# Mutating a nanobody against a phage VRR-NUC domain protein

The target is a VRR-NUC domain containing protein from an uncultured Caudovirales phage.

Target sequence: MILERDIERYLVRRTIEHGGVAYKWVSPGRVGVADRIVLLPGGKVWFVELKTVKGRLSPWQKLFAAEMRRMGMNYIVLRSKEEVDQWFLDLTKT

Starting nanobody, numbered sequentially: QVQLQESGGGLVQAGGSLRLSCAASGRTISGYAMGWFRQAPGKEREFVAAISWSGVFTKYVDSVKGRFTISRDNSKNTVYLEMNSLKPEDTAVYYCGATFLGPGSAKNPDDYDYWGQGTQVTVSS

The predicted pose of the binder on its target:
Amino acid sequence: MILERDIERYLVRRTIEHGGVAYKWVSPGRVGVADRIVLLPGGKVWFVELKTVKGRLSPWQKLFAAEMRRMGMNYIVLRSKEEVDQWFLDLTKT
Amino acid sequence: QVQLQESGGGLVQAGGSLRLSCAASGRTISGYAMGWFRQAPGKEREFVAAISWSGVFTKYVDSVKGRFTISRDNSKNTVYLEMNSLKPEDTAVYYCGATFLGPGSAKNPDDYDYWGQGTQVTVSS
């Protein structure tokens, strides 16, 4: 079975291959922030949450996602290496 | 914020076709993955199909693969479900929904932010 950390490592690698960087981050005093901030050429910023196929967002993670939605930020939950690849392909179709 | 309105349901003979539309208003759905669910009387709401925000990737429940096609036109702020080779077991109220979380979350109804009010599809034998 693929672990969440395996998906995260794959995301980091694929981001580099697309000319970007995927920073791990924390917000002191705030729980539920996305696992990675992905920066891509063209001034694109994505907040990326990694989960396994059956993983659920915690209430705090749902609140963070709702804030991103309210502000119109780019946000996604990715659940497999295949989804990481699909996401990068979907980005090129815009 | 986003209002979703389904249309295109009705009564159809088995083997027939219908095209459902889901028109969004209030805000653009271009930033959302979209899904279709259905609910027959006495049953839980069931995942039918989902589409990524650009339309490149789709997913279907096994029972509709090859018969149903989900698509979207972001310029019209609308999602479609083309239903062919309809069977009596496809009878249900069909709901469209929008999730900000992305297409990987589209099979779980609890991850949806907005829902339409539904359109009835009835397939007679």
């Amino acid at each position: 079975m693929i672990l969440e950390r395996d998906i995260e490592r794959y995301l980091v690698r694929r981001t580099i291959e697309h000319g970007g960087v995927a920073y791990k981050w924390v917000s002191p005093g705030r729980v539920g922030v996305a696992d990675r901030i992905v920066l891509l050429p063209g001034g694109k910023v994505w907040f990326v949450e990694l989960k396994t196929v059956k993983g659920r967002l915690s209430p705090w993670q749902k609140l963070f996602a709702a804030e991103m939605r309210r502000m119109g930020m780019n946000y996604i939950v990715l659940r497999s290496k295949e989804e990481v690849d699909q996401w990068f392909l979907d980005l090129t179709k815009t | 914020q986003v209002q979703l309105q389904e249309s295109g349901g009705g009564l159809v003979q088995a083997g027939g076709s219908l095209r459902l539309s889901c028109a969004a208003s209030g805000r653009t759905i271009s930033g959302y993955a979209m899904g279709w669910f259905r609910q027959a009387p006495g049953k839980e709401r069931e995942f039918v199909a989902a589409i990524s925000w650009s339309g490149v990737f789709t997913k279907y429940v096994d029972s509709v693969k090859g018969r149903f096609t989900i698509s979207r036109d972001n310029s019209k702020n609308t999602v479609y479900l083309e239903m062919n080779s309809l069977k009596p077991e496809d009878t249900a109220v069909y709901y469209c929904g929008a999730t900000f979380l992305g297409p990987g979350s589209a099979k779980n109804p609890d991850d949806y932010d907005y829902w339409g009010q539904g359109t009835q599809v009835t397939v007679s034998s």

All structures and outcomes here were computed with a structural model, and none was verified by measurement.

## Serines facing R79 and D90

Given S105Y in CDR3, the binder was predicted to bind far worse. Its S105 had hydrogen-bonded to the target's R79, and with tyrosine there the model could not settle on a binding pose. Tyrosine also has a hydroxyl, but holds it at the end of a bulky ring, probably too far out to take over the serine's job.

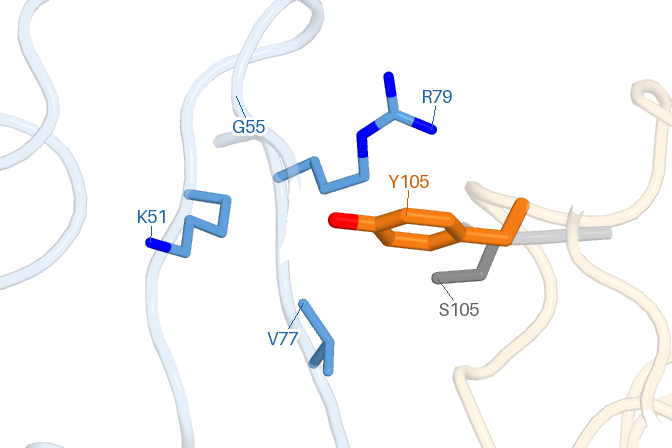
S105Y near the target's K51, V77 and R79, with the old side chain gray, the new one orange and target residues blue. The close-ups each come from a single predicted structure, whose polar contacts are dashed; the text goes by what most predictions agree on, which may be fewer bonds.

With S52H and S54D installed in CDR2, the binder looked far inferior in the model. Both serines had hydrogen-bonded to the target's D90, and the mutant had no reliable pose. Histidine may have crowded the site, and aspartate would set one negative charge beside another, but either mutation could have been responsible.

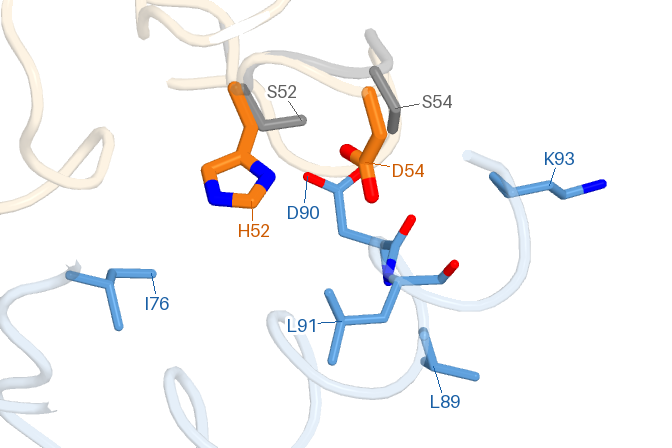
S52H and S54D laid onto the parent's pose, near the target's L89, D90 and K93.

## The margins of CDR3 and CDR2

The P103L variant gained predicted affinity and became the new parent. This CDR3 proline had only grazed the target's I76, and the leucine made no lasting contact at all. The changes appeared in CDR2, where W53 traded the target's I76 and W87 for L91 and T94, and S54 settled against D90. Removing a rigid proline may have let the binder seat itself differently, though the contacts give no direct explanation.

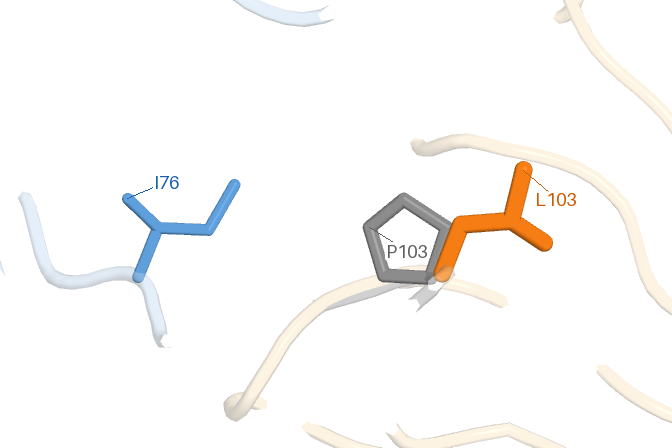
P103L beside the target's I76.

Carrying F57H in CDR2, the binder was about unchanged in modelled binding, so the parent stayed. The phenylalanine had rested against Q86, L89 and D90 on a target helix. Histidine kept the packing on Q86 and L89 and hydrogen-bonded to D90. That new bond may only have made up for the loss of a larger, greasier ring.

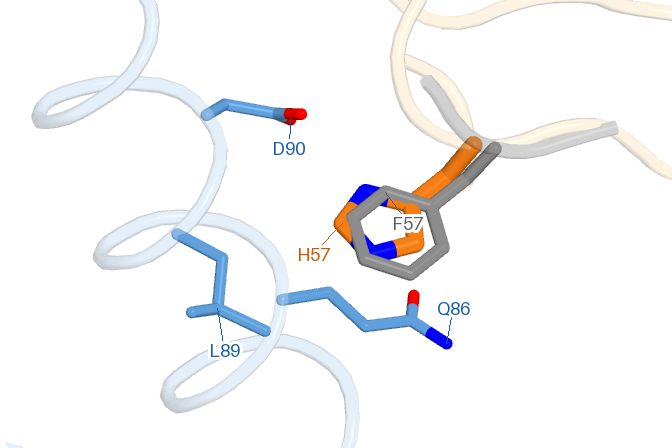
F57H with the target's Q86, L89 and D90.

For Y112I, the model expected binding to fall, and the mutation was dropped. Neither residue at this CDR3 position touched the target consistently, yet the hydrogen bond from the binder's G104 backbone to the target's R79 disappeared. The tyrosine may have been supporting the shape of the loop, a role a residue can play without reaching the target.

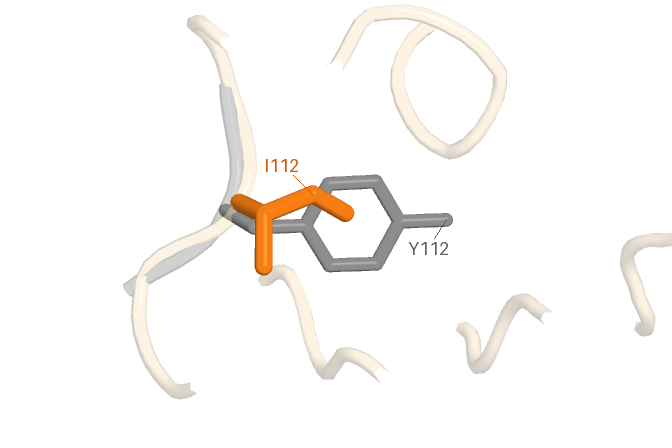
Y112I, with no target residue close enough to be drawn.

## Contacts around R69 and R79

The CDR3 pair G104A and D113E amounted to a large downgrade in predicted binding. In the parent, the G104 backbone bonded to the target's R79, while D113 lay against the target's R69 and formed a salt bridge with it. Both mutations look mild, yet no convincing pose emerged. Glycine can adopt backbone angles that alanine resists, and glutamate carries its charge farther out than aspartate, so either could have upset the fit.

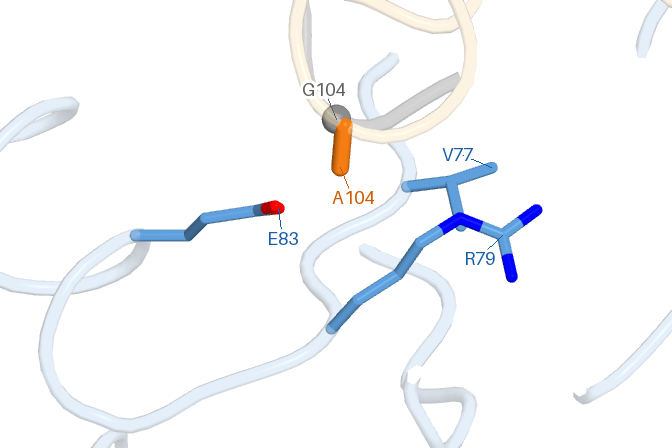
G104A laid onto the parent's pose, near the target's V77, R79 and E83.

When the binder was given L101Y and D113V in CDR3, it was expected to bind far worse. L101 had nestled against the target's L57, Y75 and V77 and paired backbone to backbone with V77, which lies in a strand. Tyrosine still touched L57 and V77, bonded to the L57 backbone and reached R79, but it lost Y75 and the backbone pairing. Valine at 113 gave up the salt bridge to R69.

Other contacts moved too: the binder's F100 slid from the target's M68 to A65, and CDR1 rearranged around the target's R69 and R70. The new contacts apparently did not repay the lost ones, although the blame cannot be divided between the mutations.

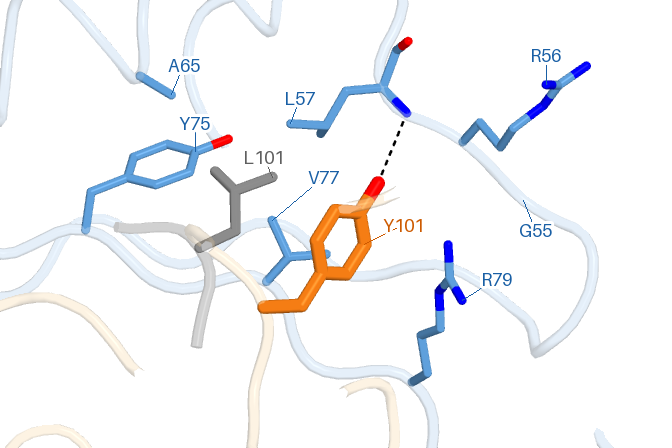
L101Y among the target's L57, Y75, V77 and R79.

With G104Y and D113I in place, the model judged the binder much poorer and could not dock it with confidence. One mutation put a large ring on the glycine whose backbone met the target's R79. The other removed the charge that paired with the target's R69. Either was a plausible cause.

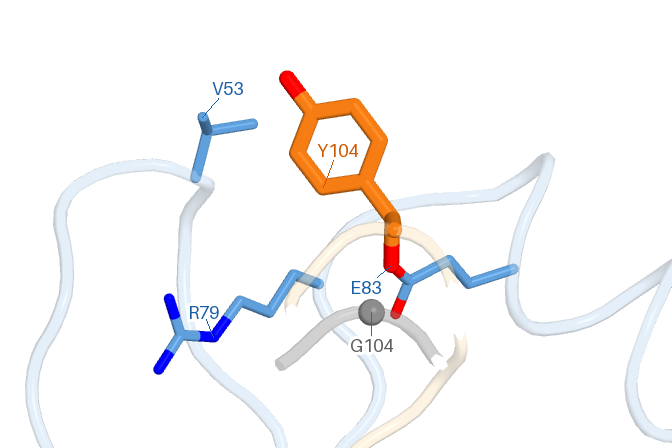
G104Y near the target's V53, R79 and E83.

The variant combining S54R and D113W lost a great deal of predicted affinity. The binder's S54 had sat against the target's D90 and hydrogen-bonded to it, and the mutant's pose was uncertain. Arginine complements aspartate in charge, but may be too long for a spot that serine fitted closely. Tryptophan at 113 also could not form the R69 salt bridge, so the arginine's own effect remained unknown.

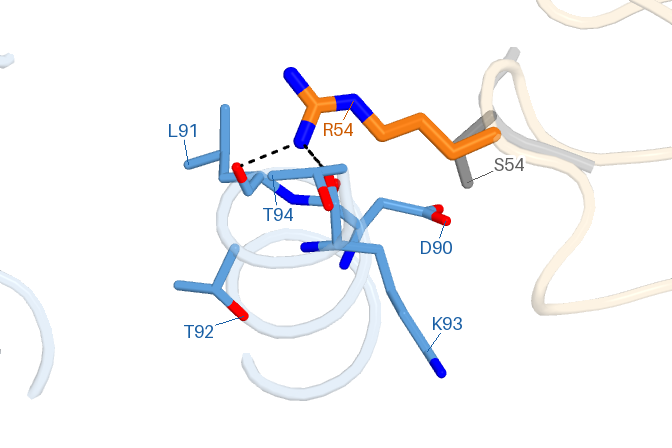
S54R near the target's D90, L91, K93 and T94.

Carrying F100T alone, the binder was severely impaired in predicted binding. This CDR3 phenylalanine had lain against the target's M68, R69 and Y75, where a helix meets a strand. With threonine, no dependable pose was found. A short, partly polar side chain probably could not cover the surface that the aromatic ring had.

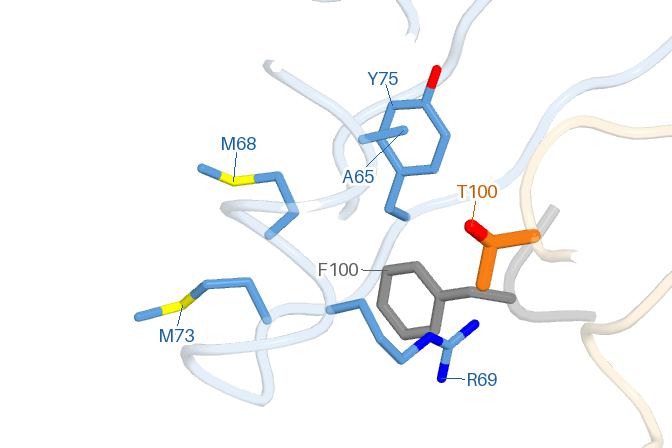
F100T with the target's A65, M68, R69 and Y75.

For Y32V together with S105N, the model expected binding to fall steeply, and it left the binder's placement unresolved. Y32 in CDR1 had leaned on the target's R69, and valine lacks the flat ring that suits an arginine neighbor. Asparagine can still form hydrogen bonds, but may not meet the target's R79 as S105 did. Neither mutation was tested alone.

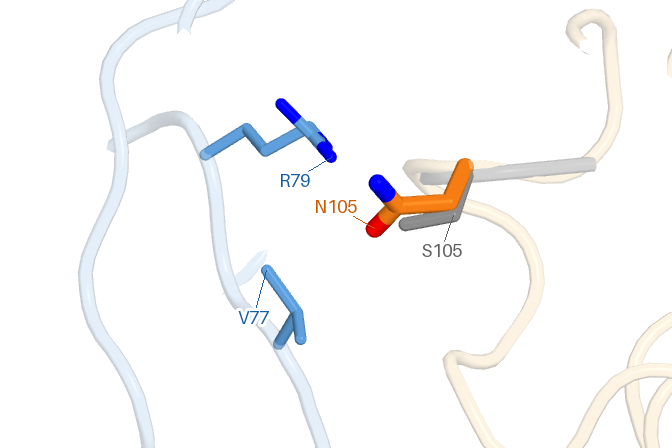
S105N laid onto the parent's pose, near the target's V77 and R79.

## Side chains on the target's helices and strands

V56L and F57H together were a predicted upgrade to binding, and both passed into the new parent. In CDR2, V56 had touched the target's K93, whereas the longer leucine packed on the target's L89. H57 again lay against Q86 and L89 and bonded to D90. Because F57H alone had made little difference to the same parent, the gain probably came from V56L or from its pairing with histidine. Contact between two leucines is a plausible way to bury more hydrophobic surface.

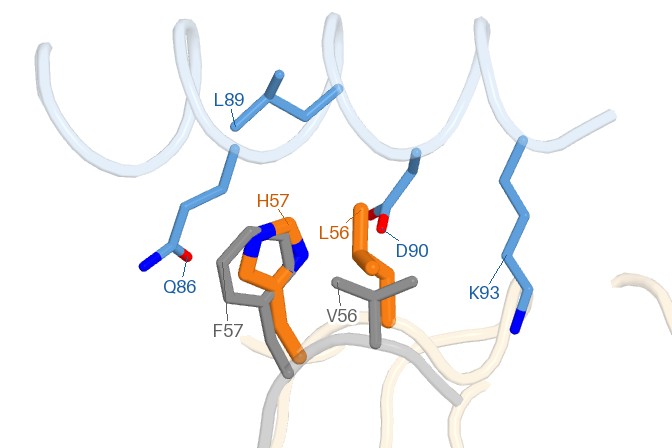
V56L and F57H with the target's Q86, L89, D90 and K93.

Once given L101A and G104T, the binder was predicted to bind far worse and had no well-defined pose. Alanine removed most of the side chain that had contacted the target's L57, Y75 and V77. Threonine put a branched side chain on the glycine that bonded to the target's R79. Lost packing, a strained CDR3 or both could account for the result.

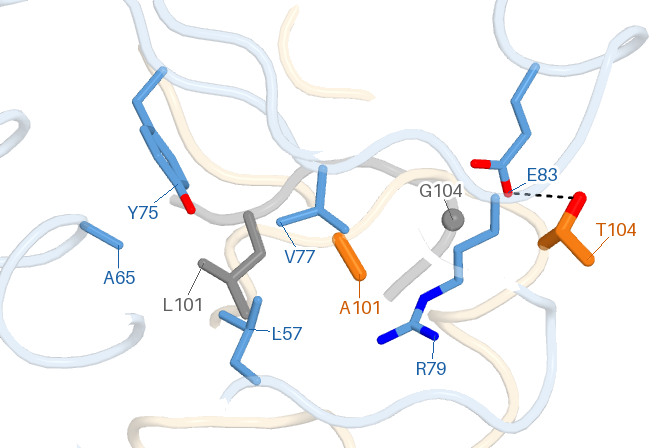
L101A and G104T near the target's L57, Y75, V77 and R79.

With F100D installed, the binder again came out far inferior in the model, without a trustworthy pose. Aspartate might seem a natural partner for the target's R69, but F100 had also covered M68 and Y75. Taken with F100T, this suggested that the site needs a large nonpolar surface, for which a complementary charge is no substitute.

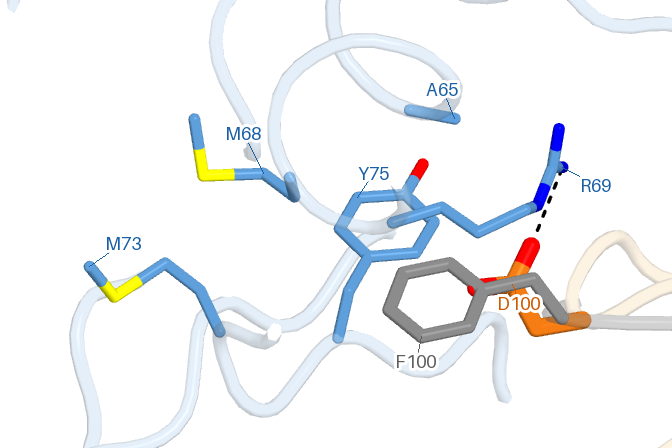
F100D with the target's M68, R69, M73 and Y75.

The W53F variant gained substantially in predicted affinity and became the parent. This CDR2 tryptophan had packed against the target's W46, D90 and L91. Phenylalanine kept W46 and D90, let go of L91, and picked up W87 and T94. The smaller ring probably fitted better between the strand bearing W46 and the helix bearing W87, while keeping the aromatic character that suits these tryptophans.

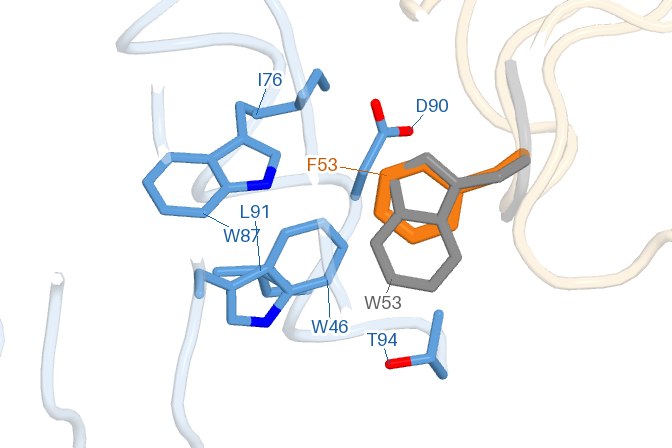
W53F among the target's W46, W87, D90, L91 and T94.

Carrying L101R, the binder was heavily impaired in modelled binding and could not be placed reliably. Arginine brought a long, charged side chain to the largely hydrophobic patch formed by the target's L57, Y75 and V77. This mutant isolated position 101, and it agreed with the tyrosine and alanine mutants in suggesting that leucine's size and greasiness suit the site.

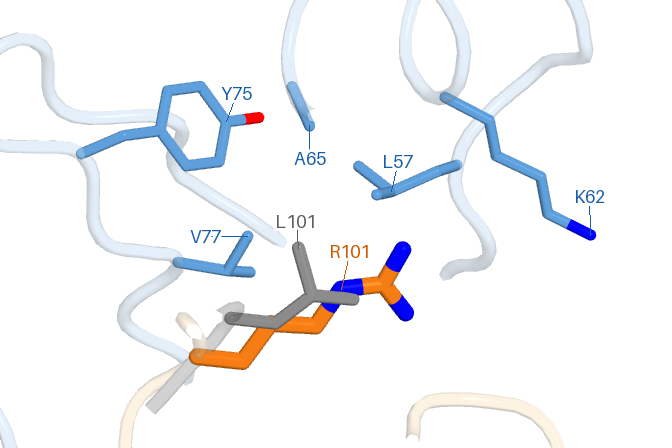
L101R near the target's L57, K62, Y75 and V77.

For K107L, the model expected binding to hold about level, and the parent was kept. Neither the lysine nor the leucine at this CDR3 position engaged the target steadily, which probably explains why removing the charge mattered so little.

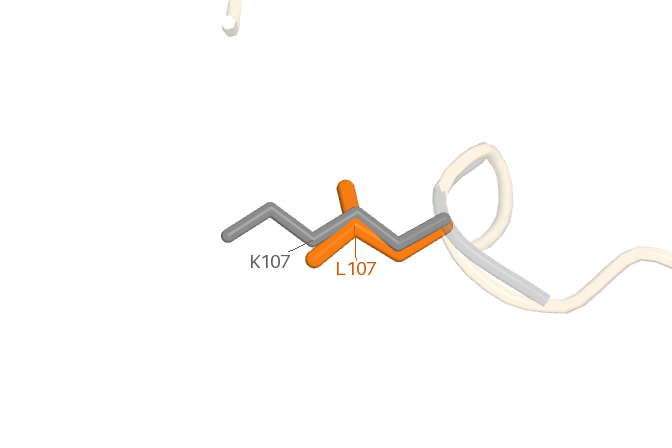
K107L, with no target residue near enough to be drawn.

## The whole interface

The best design carried W53F, V56L, F57H and P103L. It had a confidently modelled interface and was predicted to bind far better than the starting nanobody.

Its sequence: QVQLQESGGGLVQAGGSLRLSCAASGRTISGYAMGWFRQAPGKEREFVAAISFSGLHTKYVDSVKGRFTISRDNSKNTVYLEMNSLKPEDTAVYYCGATFLGLGSAKNPDDYDYWGQGTQVTVSS

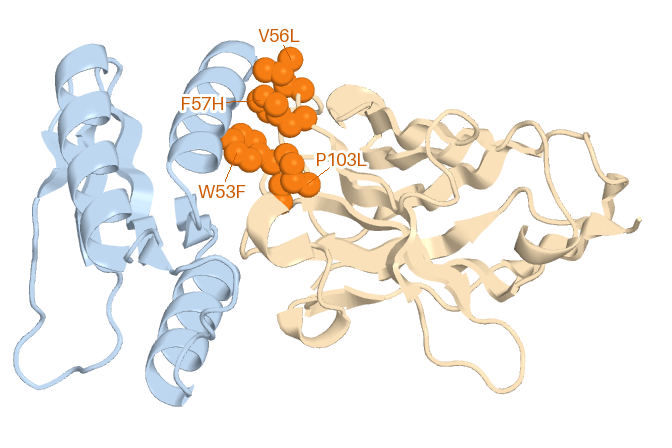
The final complex, with the target pale blue, the binder pale orange and the side chains that differ from the start as orange spheres.

Along the target helix running from Q86 to K93, the predictions favor moderately sized packing residues around a polar center. That means phenylalanine over tryptophan at binder position 53, against the target's W46 and W87, and leucine at 56, against L89 and K93. Histidine at 57 joins the small S52 and S54 in hydrogen-bonding to the target's D90.

In CDR3, they favor an aromatic F100 on the target's M68, R69 and Y75, and a hydrophobic L101 whose backbone pairs with the target's V77. Leucine is preferred to proline at 103. The target's R79 is met by the small G104 and S105, and its R69 by the acidic D113, the rings of Y32 and Y114, and a backbone bond from the binder's R27.

The predictions argue against small polar residues at 100, a positive charge at 101, a bulky ring at 105 and replacing Y112 with isoleucine. Positions 32, 52, 54, 104 and 113 were changed only in pairs, so their individual needs are less certain, but every such mutant had far weaker predicted binding, which favors leaving them as they are.